The binder covers a mostly loop-built surface of 5-carboxymethyl-2-hydroxymuconate isomerase from Alphaproteobacteria. The patch includes an acidic stretch, an arginine-bearing loop and residues near both ends of the chain.

Target: MPNVKLYIDDSRYAEARPRISALLPGLRDMLCARLEVDRAACQLAVLPVLALPDQPGINAELHVLPRASRSRDRLEAVAAELRTLLAQDSGLTVAVRIVTLDAATYVALK

Starting antibody Fv: VH: QVQLVQSGAEVKKPGASVKVSCKAFGYNFTKYHIHWVRQAPGQGLEWVGWIRPSSGSTNYAQKFQGRVTMTRDTSISTAYMELSRLRSDDTAVYYCARDLEEQDALAIWGQGTMVTVSS VL: DIQMTQSPSSVSASVGDRVTIACRASESINSALNWYQQRPGKAPQLLIYAASRLASGVPSRFSGSGSGTDFTLTINSLQPEDFATYYCQQYKSLPLTFGGGTKLEIK

Predicted starting complex, target first:
């Protein structure tokens, strides 16, 4: 964890894909450093979606488990850095949402 | 088996420094954080800080900020904690402990290193 | 800092008893709570994490419950090896903090 999904407006996907694909390794490294996890725990996927034209071109969604170092301030900083990197690379408007899961009820099988 | 083996007991005078080692066996050393926790004689547990072995990044409890330095050598799977400007109230057993992946739960503990600070 | 208060500080019990130990946080920590056992002269050992999840190799007679500020460790059918000191620890925020401990003694 984190589990990261980058929803990109389908109408802009073909144009943005080469740059976003090239950016993914660097995004994973940044997220691993900021969230203090190994690369294997950081899952990124890019998903083209049907979106309205007045919405952000990229909607990034992160699910994370709670840790003491993952304060609100820390997660806000991660969200800001992720938004900046994605916007600079793609030229699209970017929204970022981070959700902290409940460790007591969370289940994952790998 | 997975284990953490710490260096031996130390006796120091006030003002000195101590460096405790913690060698990891039986798992991928860089996958988990190493925490340091101390226990004064007859007292409870106090968190000192952690190090992430893959990056070397650290977090220290405010109480120790400026006096503690945590490092590691990934080539020999060993973490270190150095505490400087020792005082008599630093007398304690110092434990290293490995957490669970992505959780601050201390699953594997070293045997502890007694550090005695006396004049 | 989040303060963790354990009660009682000590308890006497017999083999076979059911024992409960309480831990209270000074503010809500959701379910970010661990329990440890420390036998005399030994390092602590993890029993419970995330308030209720049993650590690997821990007997099922141990269980944890609670969320928010009030948490309980329960030992069903106390065994001779369970006479130890028990600590709770929060991980909601830094610094990580432990309760003062509860010493479980044989009656």
């Amino acid at each position: 964890m984190p589990n990261v999904k980058l929803y990109i407006d389908d109408s802009r996907y073909a144009e943005a894909r080469p740059r976003i694909s090239a950016l993914l390794p660097g995004l994973r490294d940044m997220l691993c450093a900021r969230l203090e996890v190994d690369r294997a725990a950081c899952q990124l996927a890019v998903l083209p979606v049907l979106a309205l034209p007045d919405q952000p071109g990229i909607n990034a969604e992160l699910h994370v488990l709670p840790r003491a170092s993952r304060s609100r301030d820390r997660l806000e900083a991660v969200a800001a850095e992720l938004r900046t990197l994605l916007a600079q690379d793609s030229g699209l408007t970017v929204a970022v949402r981070i959700v902290t899961l409940d460790a007591a009820t969370y289940v994952a099988l790998k | 088996q997975v284990q953490l083996v710490q260096s031996g007991a130390e006796v120091k005078k006030p003002g000195a420094s101590v460096k405790v080692s913690c060698k990891a066996f039986g798992y991928n050393f860089t996958k988990y954080h190493i925490h340091w926790v101390r226990q004064a004689p007859g007292q409870g547990l106090e968190w000192v800080g952690w190090i992430r072995p893959s990056s070397g990044s650290t977090n220290y409890a405010q109480k120790f900020q400026g006096r503690v330095t945590m490092t590691r050598d990934t080539s020999i799977s060993t973490a270190y904690m150095e505490l400087s400007r020792l005082r008599s109230d630093d007398t304690a057993v110092y434990y290293c402990a490995r957490d669970l992946e992505e959780q601050d739960a201390l699953a594997i503990w070293g045997q502890g290193t007694m550090v005695t600070v006396s004049s | 800092d989040i303060q963790m208060t354990q009660s009682p500080s000590s308890v006497s019990a017999s083999v076979g008893d059911r024992v409960t130990i309480a831990c209270r946080a000074s503010e809500s920590i959701n379910s970010a709570l661990n329990w440890y056992q420390q036998r005399p002269g030994k390092a602590p050992q993890l029993l419970i994490y995330a308030a209720s999840r049993l650590a690997s190799g821990v007997p099922s007679r141990f269980s944890g419950s609670g969320s928010g500020t009030d948490f309980t460790l329960t030992i069903n059918s106390l065994q001779p090896e369970d006479f130890a000191t028990y600590y709770c620890q929060q991980y909601k925020s830094l610094p990580l903090t432990f309760g003062g401990g509860t010493k479980l003694e044989i009656k």

Every structure here is computed, and every binding outcome is inferred from those models, not measured. H: and L: mark the binder's heavy and light chains, target residues have no prefix, and numbering runs sequentially along each chain. Each variant is made from, and compared with, the best so far, called the working design.

## H:D99R/L100V

H:Asp99 forms a salt bridge with Arg67, which H:Leu100 only grazes. What happens with H:D99R/L100V?

Prediction: Modelled affinity falls sharply, and no reliable pose emerges. Placing one arginine beside another probably causes repulsion, though neither edit is tested alone.

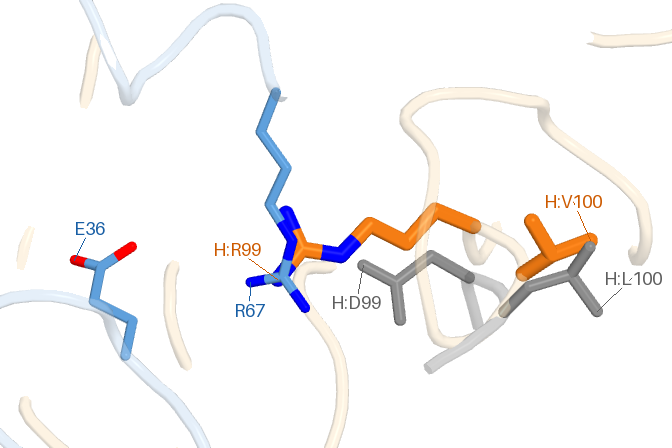
H:D99R/L100V near Glu36 and Arg67, with old side chains gray, new ones orange and target residues blue. The close-ups each come from a single predicted structure, whose polar contacts are dashed; the text counts only contacts that most of the models share.

## H:K31L/P53A/Q103E

H:Lys31 brushes Asp38, H:Pro53 has no steady contact, and H:Gln103 grazes Arg67. How does H:K31L/P53A/Q103E fare?

Prediction: The combination is predicted to be neutral and is set aside. H:Leu31 packs against Asp38, but H:Arg52 loses its salt bridge there, so gains and losses may cancel.

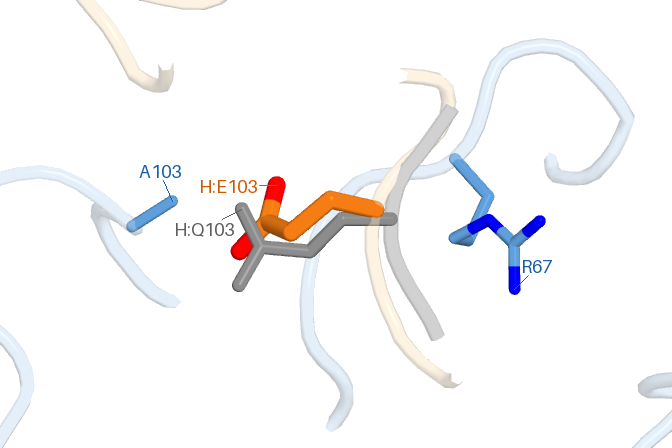
H:Q103E beside Arg67 and Ala103.

## H:E102Y/L:S93F

H:Glu102 hydrogen-bonds to the Met1 backbone, touches Met1 and Val37, and pairs with Arg70, while L:Ser93 skims Ala68. Do two aromatic rings suit these spots?

Prediction: This is a far poorer predicted binder, with no dependable pose. Losing the glutamate's polar contacts is a plausible cause, though either ring could be too bulky.

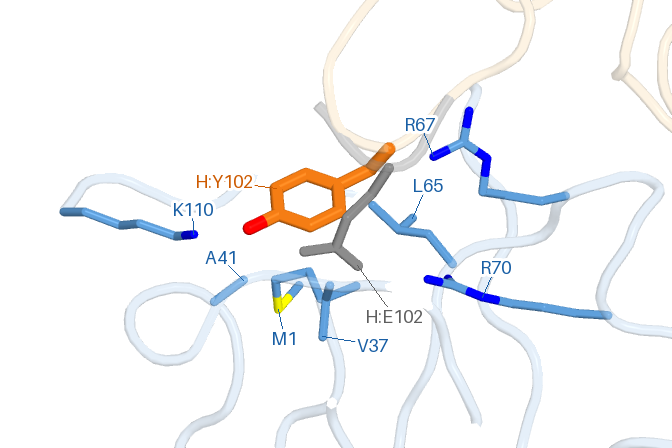
H:E102Y among target residues including Met1, Val37 and Arg70.

## L:A50L/Y91W

L:Ala50 rests against Ala103 and Ala104, and L:Tyr91 shares a backbone hydrogen bond with Ala68. What do the larger side chains of L:A50L/Y91W do?

Prediction: The modelled interaction gets stronger, and both edits are kept. L:Leu50 touches Ala103, while L:Trp91 lies against Pro66 and Arg67. The broader ring may help by covering more of that loop.

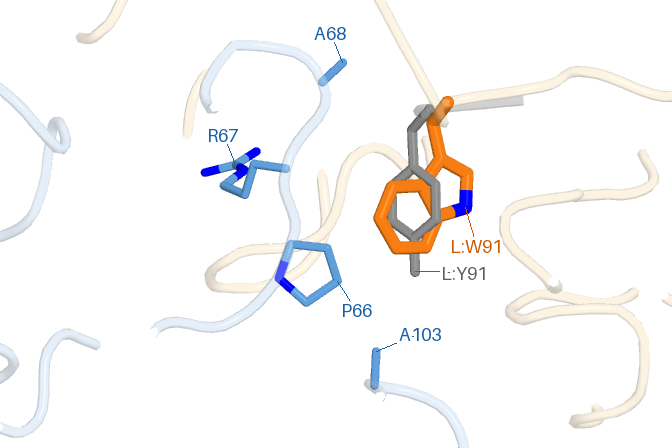
L:Y91W beside Pro66, Arg67, Ala68 and Ala103.

## L:W91D

L:Trp91 now covers Pro66 and Arg67. What if L:W91D puts a small acid there?

Prediction: Expected affinity is about unchanged, and tryptophan stays. The aspartate merely brushes Ala68, and H:Asp104 loses its hydrogen bond to that residue. The contacts do not explain this tolerance.

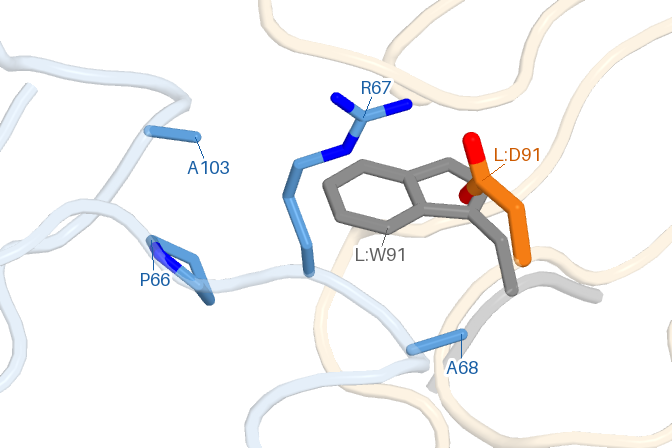
L:W91D beside Pro66, Arg67, Ala68 and Ala103.

## H:W50Y

H:Trp50, in CDR-H2, leans on Glu36. How does the tyrosine of H:W50Y compare?

Prediction: The variant is predicted to bind better and becomes the working design. H:Tyr50 keeps the packing and hydrogen-bonds to Glu36, as H:Ser57 now does too. Its hydroxyl likely suits the carboxylate.

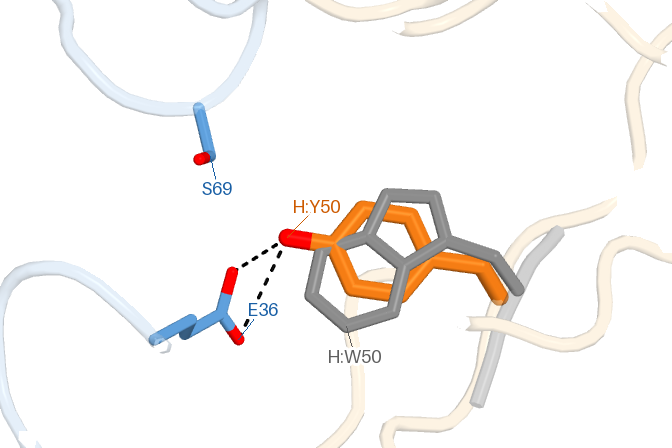
H:W50Y near Glu36 and Ser69.

## H:D104F/L:R53P/L:L94I

H:Asp104 pairs with Arg67 and bonds to the Ala68 backbone, L:Arg53 bonds to the Ala104 backbone, and L:Leu94 contacts Ala68 and Ser69. What follows from three nonpolar replacements?

Prediction: Computed affinity drops steeply, leaving no trustworthy pose. Removing two polar anchors at once may be responsible.

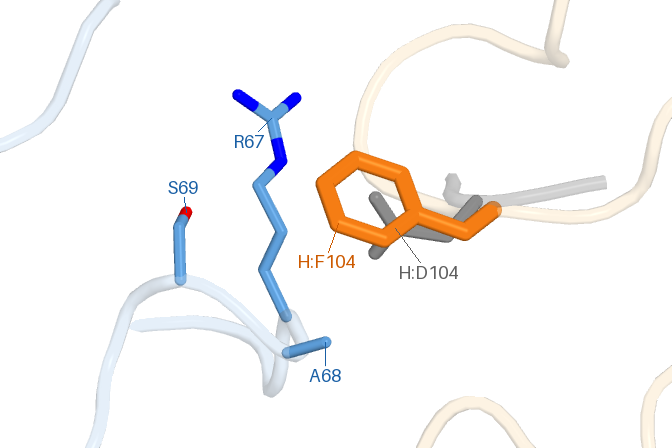
H:D104F beside Arg67, Ala68 and Ser69.

## H:D99N/H:Q103S/L:L50A

H:Asp99 has its salt bridge to Arg67, H:Gln103 makes a backbone hydrogen bond with the same arginine, and L:Leu50 touches Ala103. What if the first is neutralized and the others shrink?

Prediction: This is a better predicted binder, and all three edits carry forward. H:Asn99 and H:Ser103 only graze Arg67, but H:Asp104 now packs against it, and the restored L:Ala50 reaches both Ala103 and Ala104. H:His33 and H:Arg52 gain bonds to the backbones of Glu36 and Cys32, respectively, although the Asp38 salt bridge is among the contacts lost. The interface may settle more comfortably, with no single edit earning the credit.

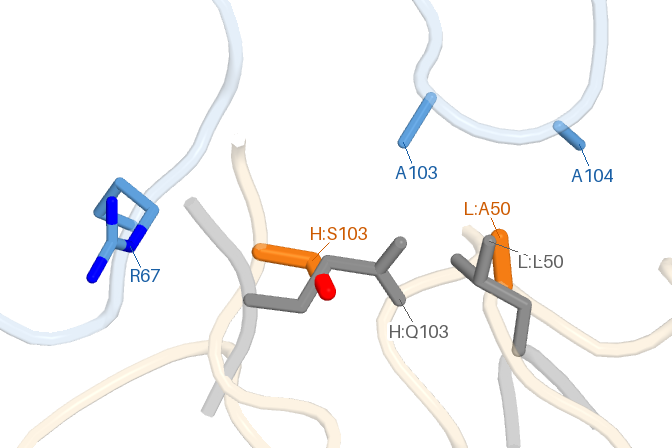
L:L50A and H:Q103S with Arg67, Ala103 and Ala104.

## H:D104V/L:S52I/L:R53W

H:Asp104 holds Arg67 and Ala68, and L:Ser52 skims Ala104. L:Arg53 lies on Ala104 and bonds to the Ala103 and Tyr106 backbones. How do hydrophobic substitutes fare?

Prediction: The modelled interaction gets much weaker, with no reliable pose. Valine cannot form a salt bridge, and tryptophan probably cannot reproduce arginine's hydrogen bonds.

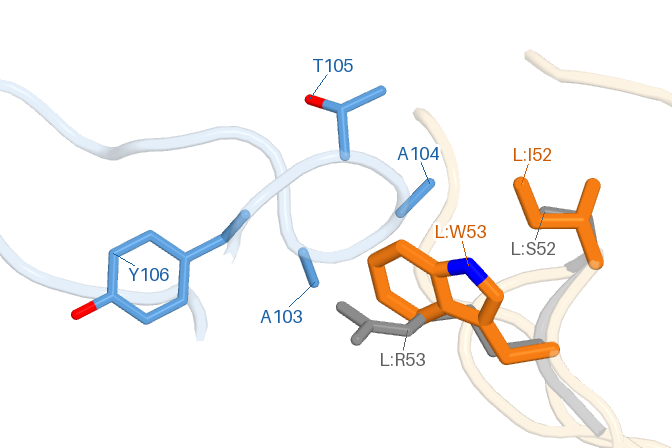
L:R53W/S52I laid onto the earlier design's pose, near Ala103, Ala104, Thr105 and Tyr106.

## H:E102S/L:K92Y

H:Glu102 now engages Met1 and Leu65 and pairs with Lys110, while L:Lys92 brushes Arg67 and Ala68. What do serine and tyrosine change?

Prediction: The pair is predicted to be deleterious. L:Tyr92 remains peripheral, and H:Ser102 only skims Leu65, Pro66 and Arg67. Serine likely lacks the reach and charge to hold the target's chain ends.

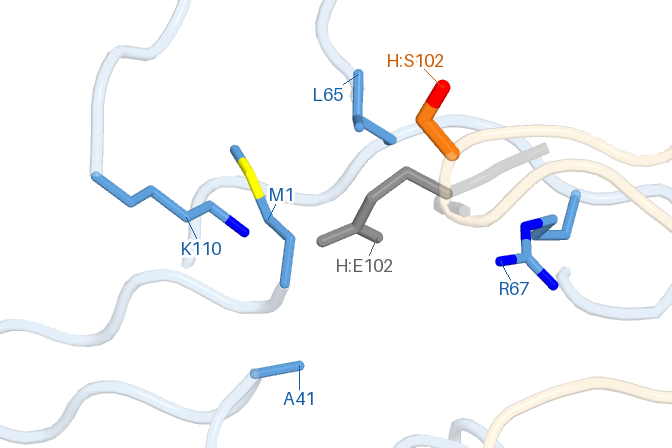
H:E102S among target residues including Met1, Leu65 and Lys110.

## H:S57K/L:R53F

H:Ser57 lightly touches Glu36, and L:Arg53 bonds to the Ala103 and Tyr106 backbones. What comes of installing lysine and phenylalanine?

Prediction: The variant is predicted to bind far worse. H:Lys57 gains a salt bridge with Glu36 but sits near the positive Arg74. L:Phe53 touches Ala104 without the backbone bonds. Lost hydrogen bonds and repulsion may together outweigh the new charge pair.

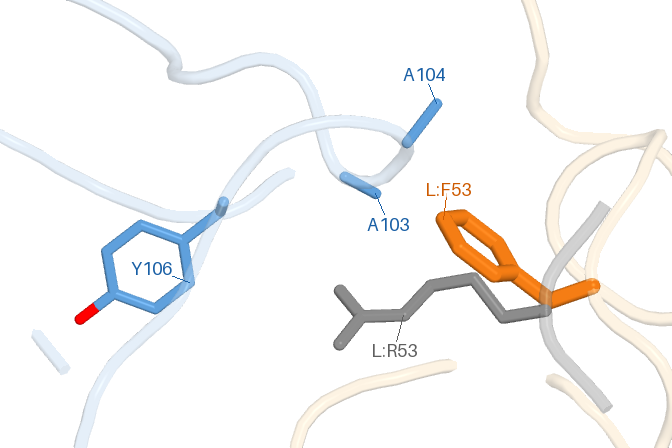
L:R53F beside Ala103, Ala104 and Tyr106.

## L:R53L/S93R/L94D

L:Arg53 holds the target backbone, L:Ser93 skims Ala68, and L:Leu94 rests on Ala68 and Ser69. Where does L:R53L/S93R/L94D lead?

Prediction: Modelled affinity falls a long way. L:Leu53 and L:Arg93 make only glancing contact, and L:Asp94 holds Ala68 but not Ser69. Losing the bonds from L:Arg53 is again a likely contributor.

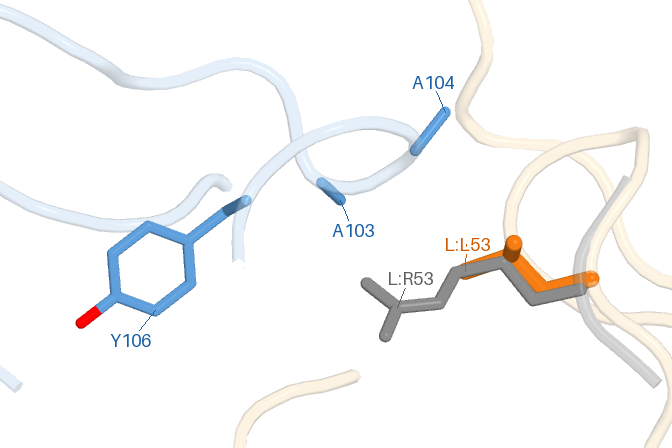
L:R53L beside Ala103, Ala104 and Tyr106.

## L:R53M

L:Arg53 combines packing on Ala104 with bonds to Ala103 and Tyr106. What does L:R53M do alone?

Prediction: The result is a poorer predicted binder. Methionine retains the packing but not the hydrogen bonds, suggesting that arginine's polar tip matters here.

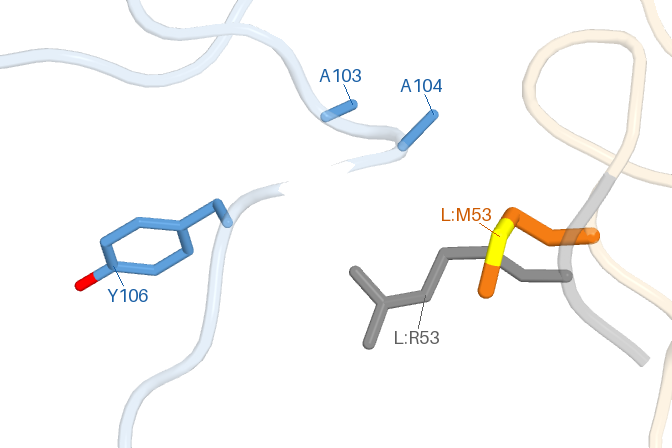
L:R53M beside Ala103, Ala104 and Tyr106.

## H:K31P/L:S93Y

H:Lys31 and L:Ser93 make slight contact with Asp38 and Ala68, respectively. How do proline and tyrosine compare?

Prediction: The modelled interaction gets weaker. H:Pro31 packs against Asp38, L:Tyr93 stays marginal, and H:Arg52 loses its bond to Cys32. Proline's rigidity might disturb the neighboring loop, but its effect is not isolated.

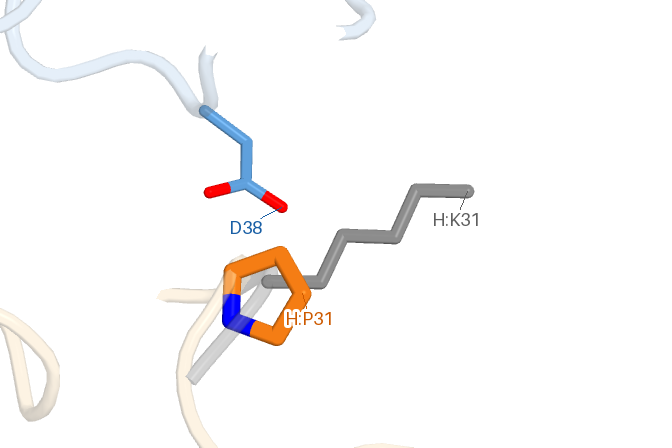
H:K31P next to Asp38.

## H:S103E/L:W91Y

H:Ser103 grazes Arg67, while L:Trp91 covers Pro66, Arg67 and Ala103 and shares a backbone bond with Ala68. What happens with glutamate and the original tyrosine?

Prediction: The pair is predicted to be strongly deleterious. L:Tyr91 keeps only the backbone bond, and H:Glu103 hardly engages. Lost packing is an incomplete explanation, since L:W91D was tolerated earlier, as was H:Glu103 in another combination. The surrounding sequence may matter.

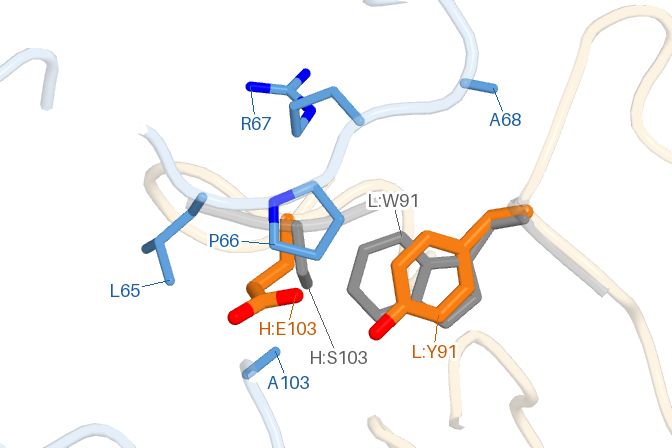
L:W91Y and H:S103E with Leu65, Pro66, Arg67, Ala68 and Ala103.

## H:S103A

H:Ser103 sits at the edge of Arg67. Does removing its hydroxyl with H:S103A matter?

Prediction: Computed affinity holds roughly steady, and serine stays. H:Glu101 gains a backbone hydrogen bond with Arg67 while H:Glu102 releases Met1, possibly an even trade.

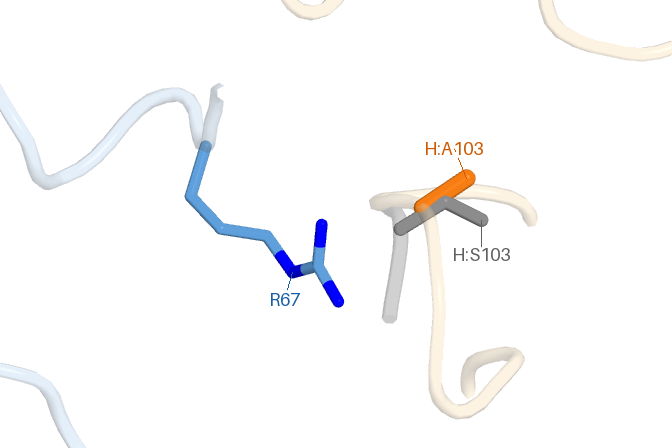
H:S103A next to Arg67.

## L:S93V

L:Ser93 scarcely reaches Ala68. What does the branched side chain of L:S93V do?

Prediction: The edit is predicted to be neutral and is not kept. Valine makes the same faint contact, probably too little to matter.

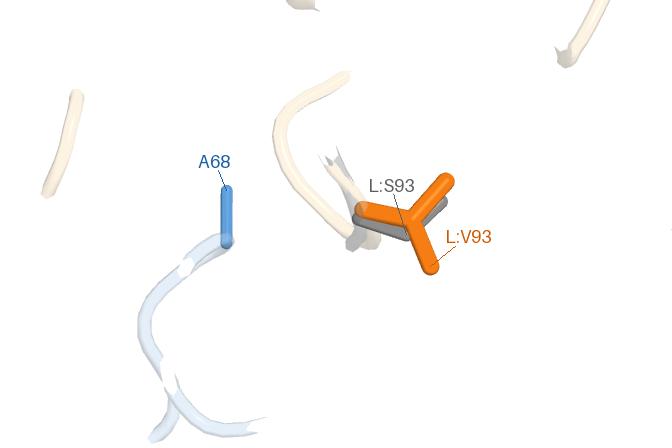
L:S93V next to Ala68.

## What the predictions favor

The best design carries H:W50Y/D99N/Q103S and L:Y91W, with L:Ala50 restored. It is a far better predicted binder than the start, and its interface is modelled with confidence.

Final design: VH: QVQLVQSGAEVKKPGASVKVSCKAFGYNFTKYHIHWVRQAPGQGLEWVGYIRPSSGSTNYAQKFQGRVTMTRDTSISTAYMELSRLRSDDTAVYYCARNLEESDALAIWGQGTMVTVSS VL: DIQMTQSPSSVSASVGDRVTIACRASESINSALNWYQQRPGKAPQLLIYAASRLASGVPSRFSGSGSGTDFTLTINSLQPEDFATYYCQQWKSLPLTFGGGTKLEIK

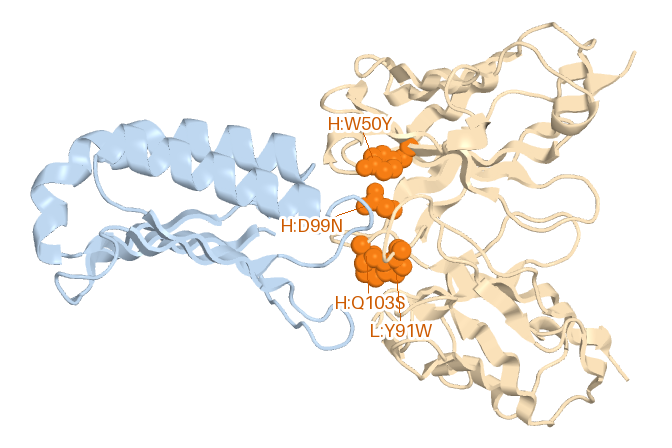
The final complex, with the target pale blue, the binder pale orange and side chains that differ from the start as orange spheres.

Around Glu36, the predictions favor hydrogen-bond donors that also pack: H:Tyr50, supported by H:His33 and H:Arg52. Along the Ala103 to Tyr106 backbone they favor L:Arg53, since every variant replacing it is predicted to bind worse. H:Tyr50 and L:Arg53 have the clearest support, each from a single edit.

The combined edits point to acids at H:Glu102, for Met1 and Lys110, and at H:Asp104, for Arg67, while neutral H:Asn99 and small H:Ser103 suffice nearby. L:Trp91 and L:Leu94 supply packing along the Pro66 to Ser69 loop, though the need for tryptophan appears to depend on context.

The models argue against trading the charged anchors for hydrophobic side chains, and against adding positive charge beside Arg67 or Arg74, even when it brings a new salt bridge.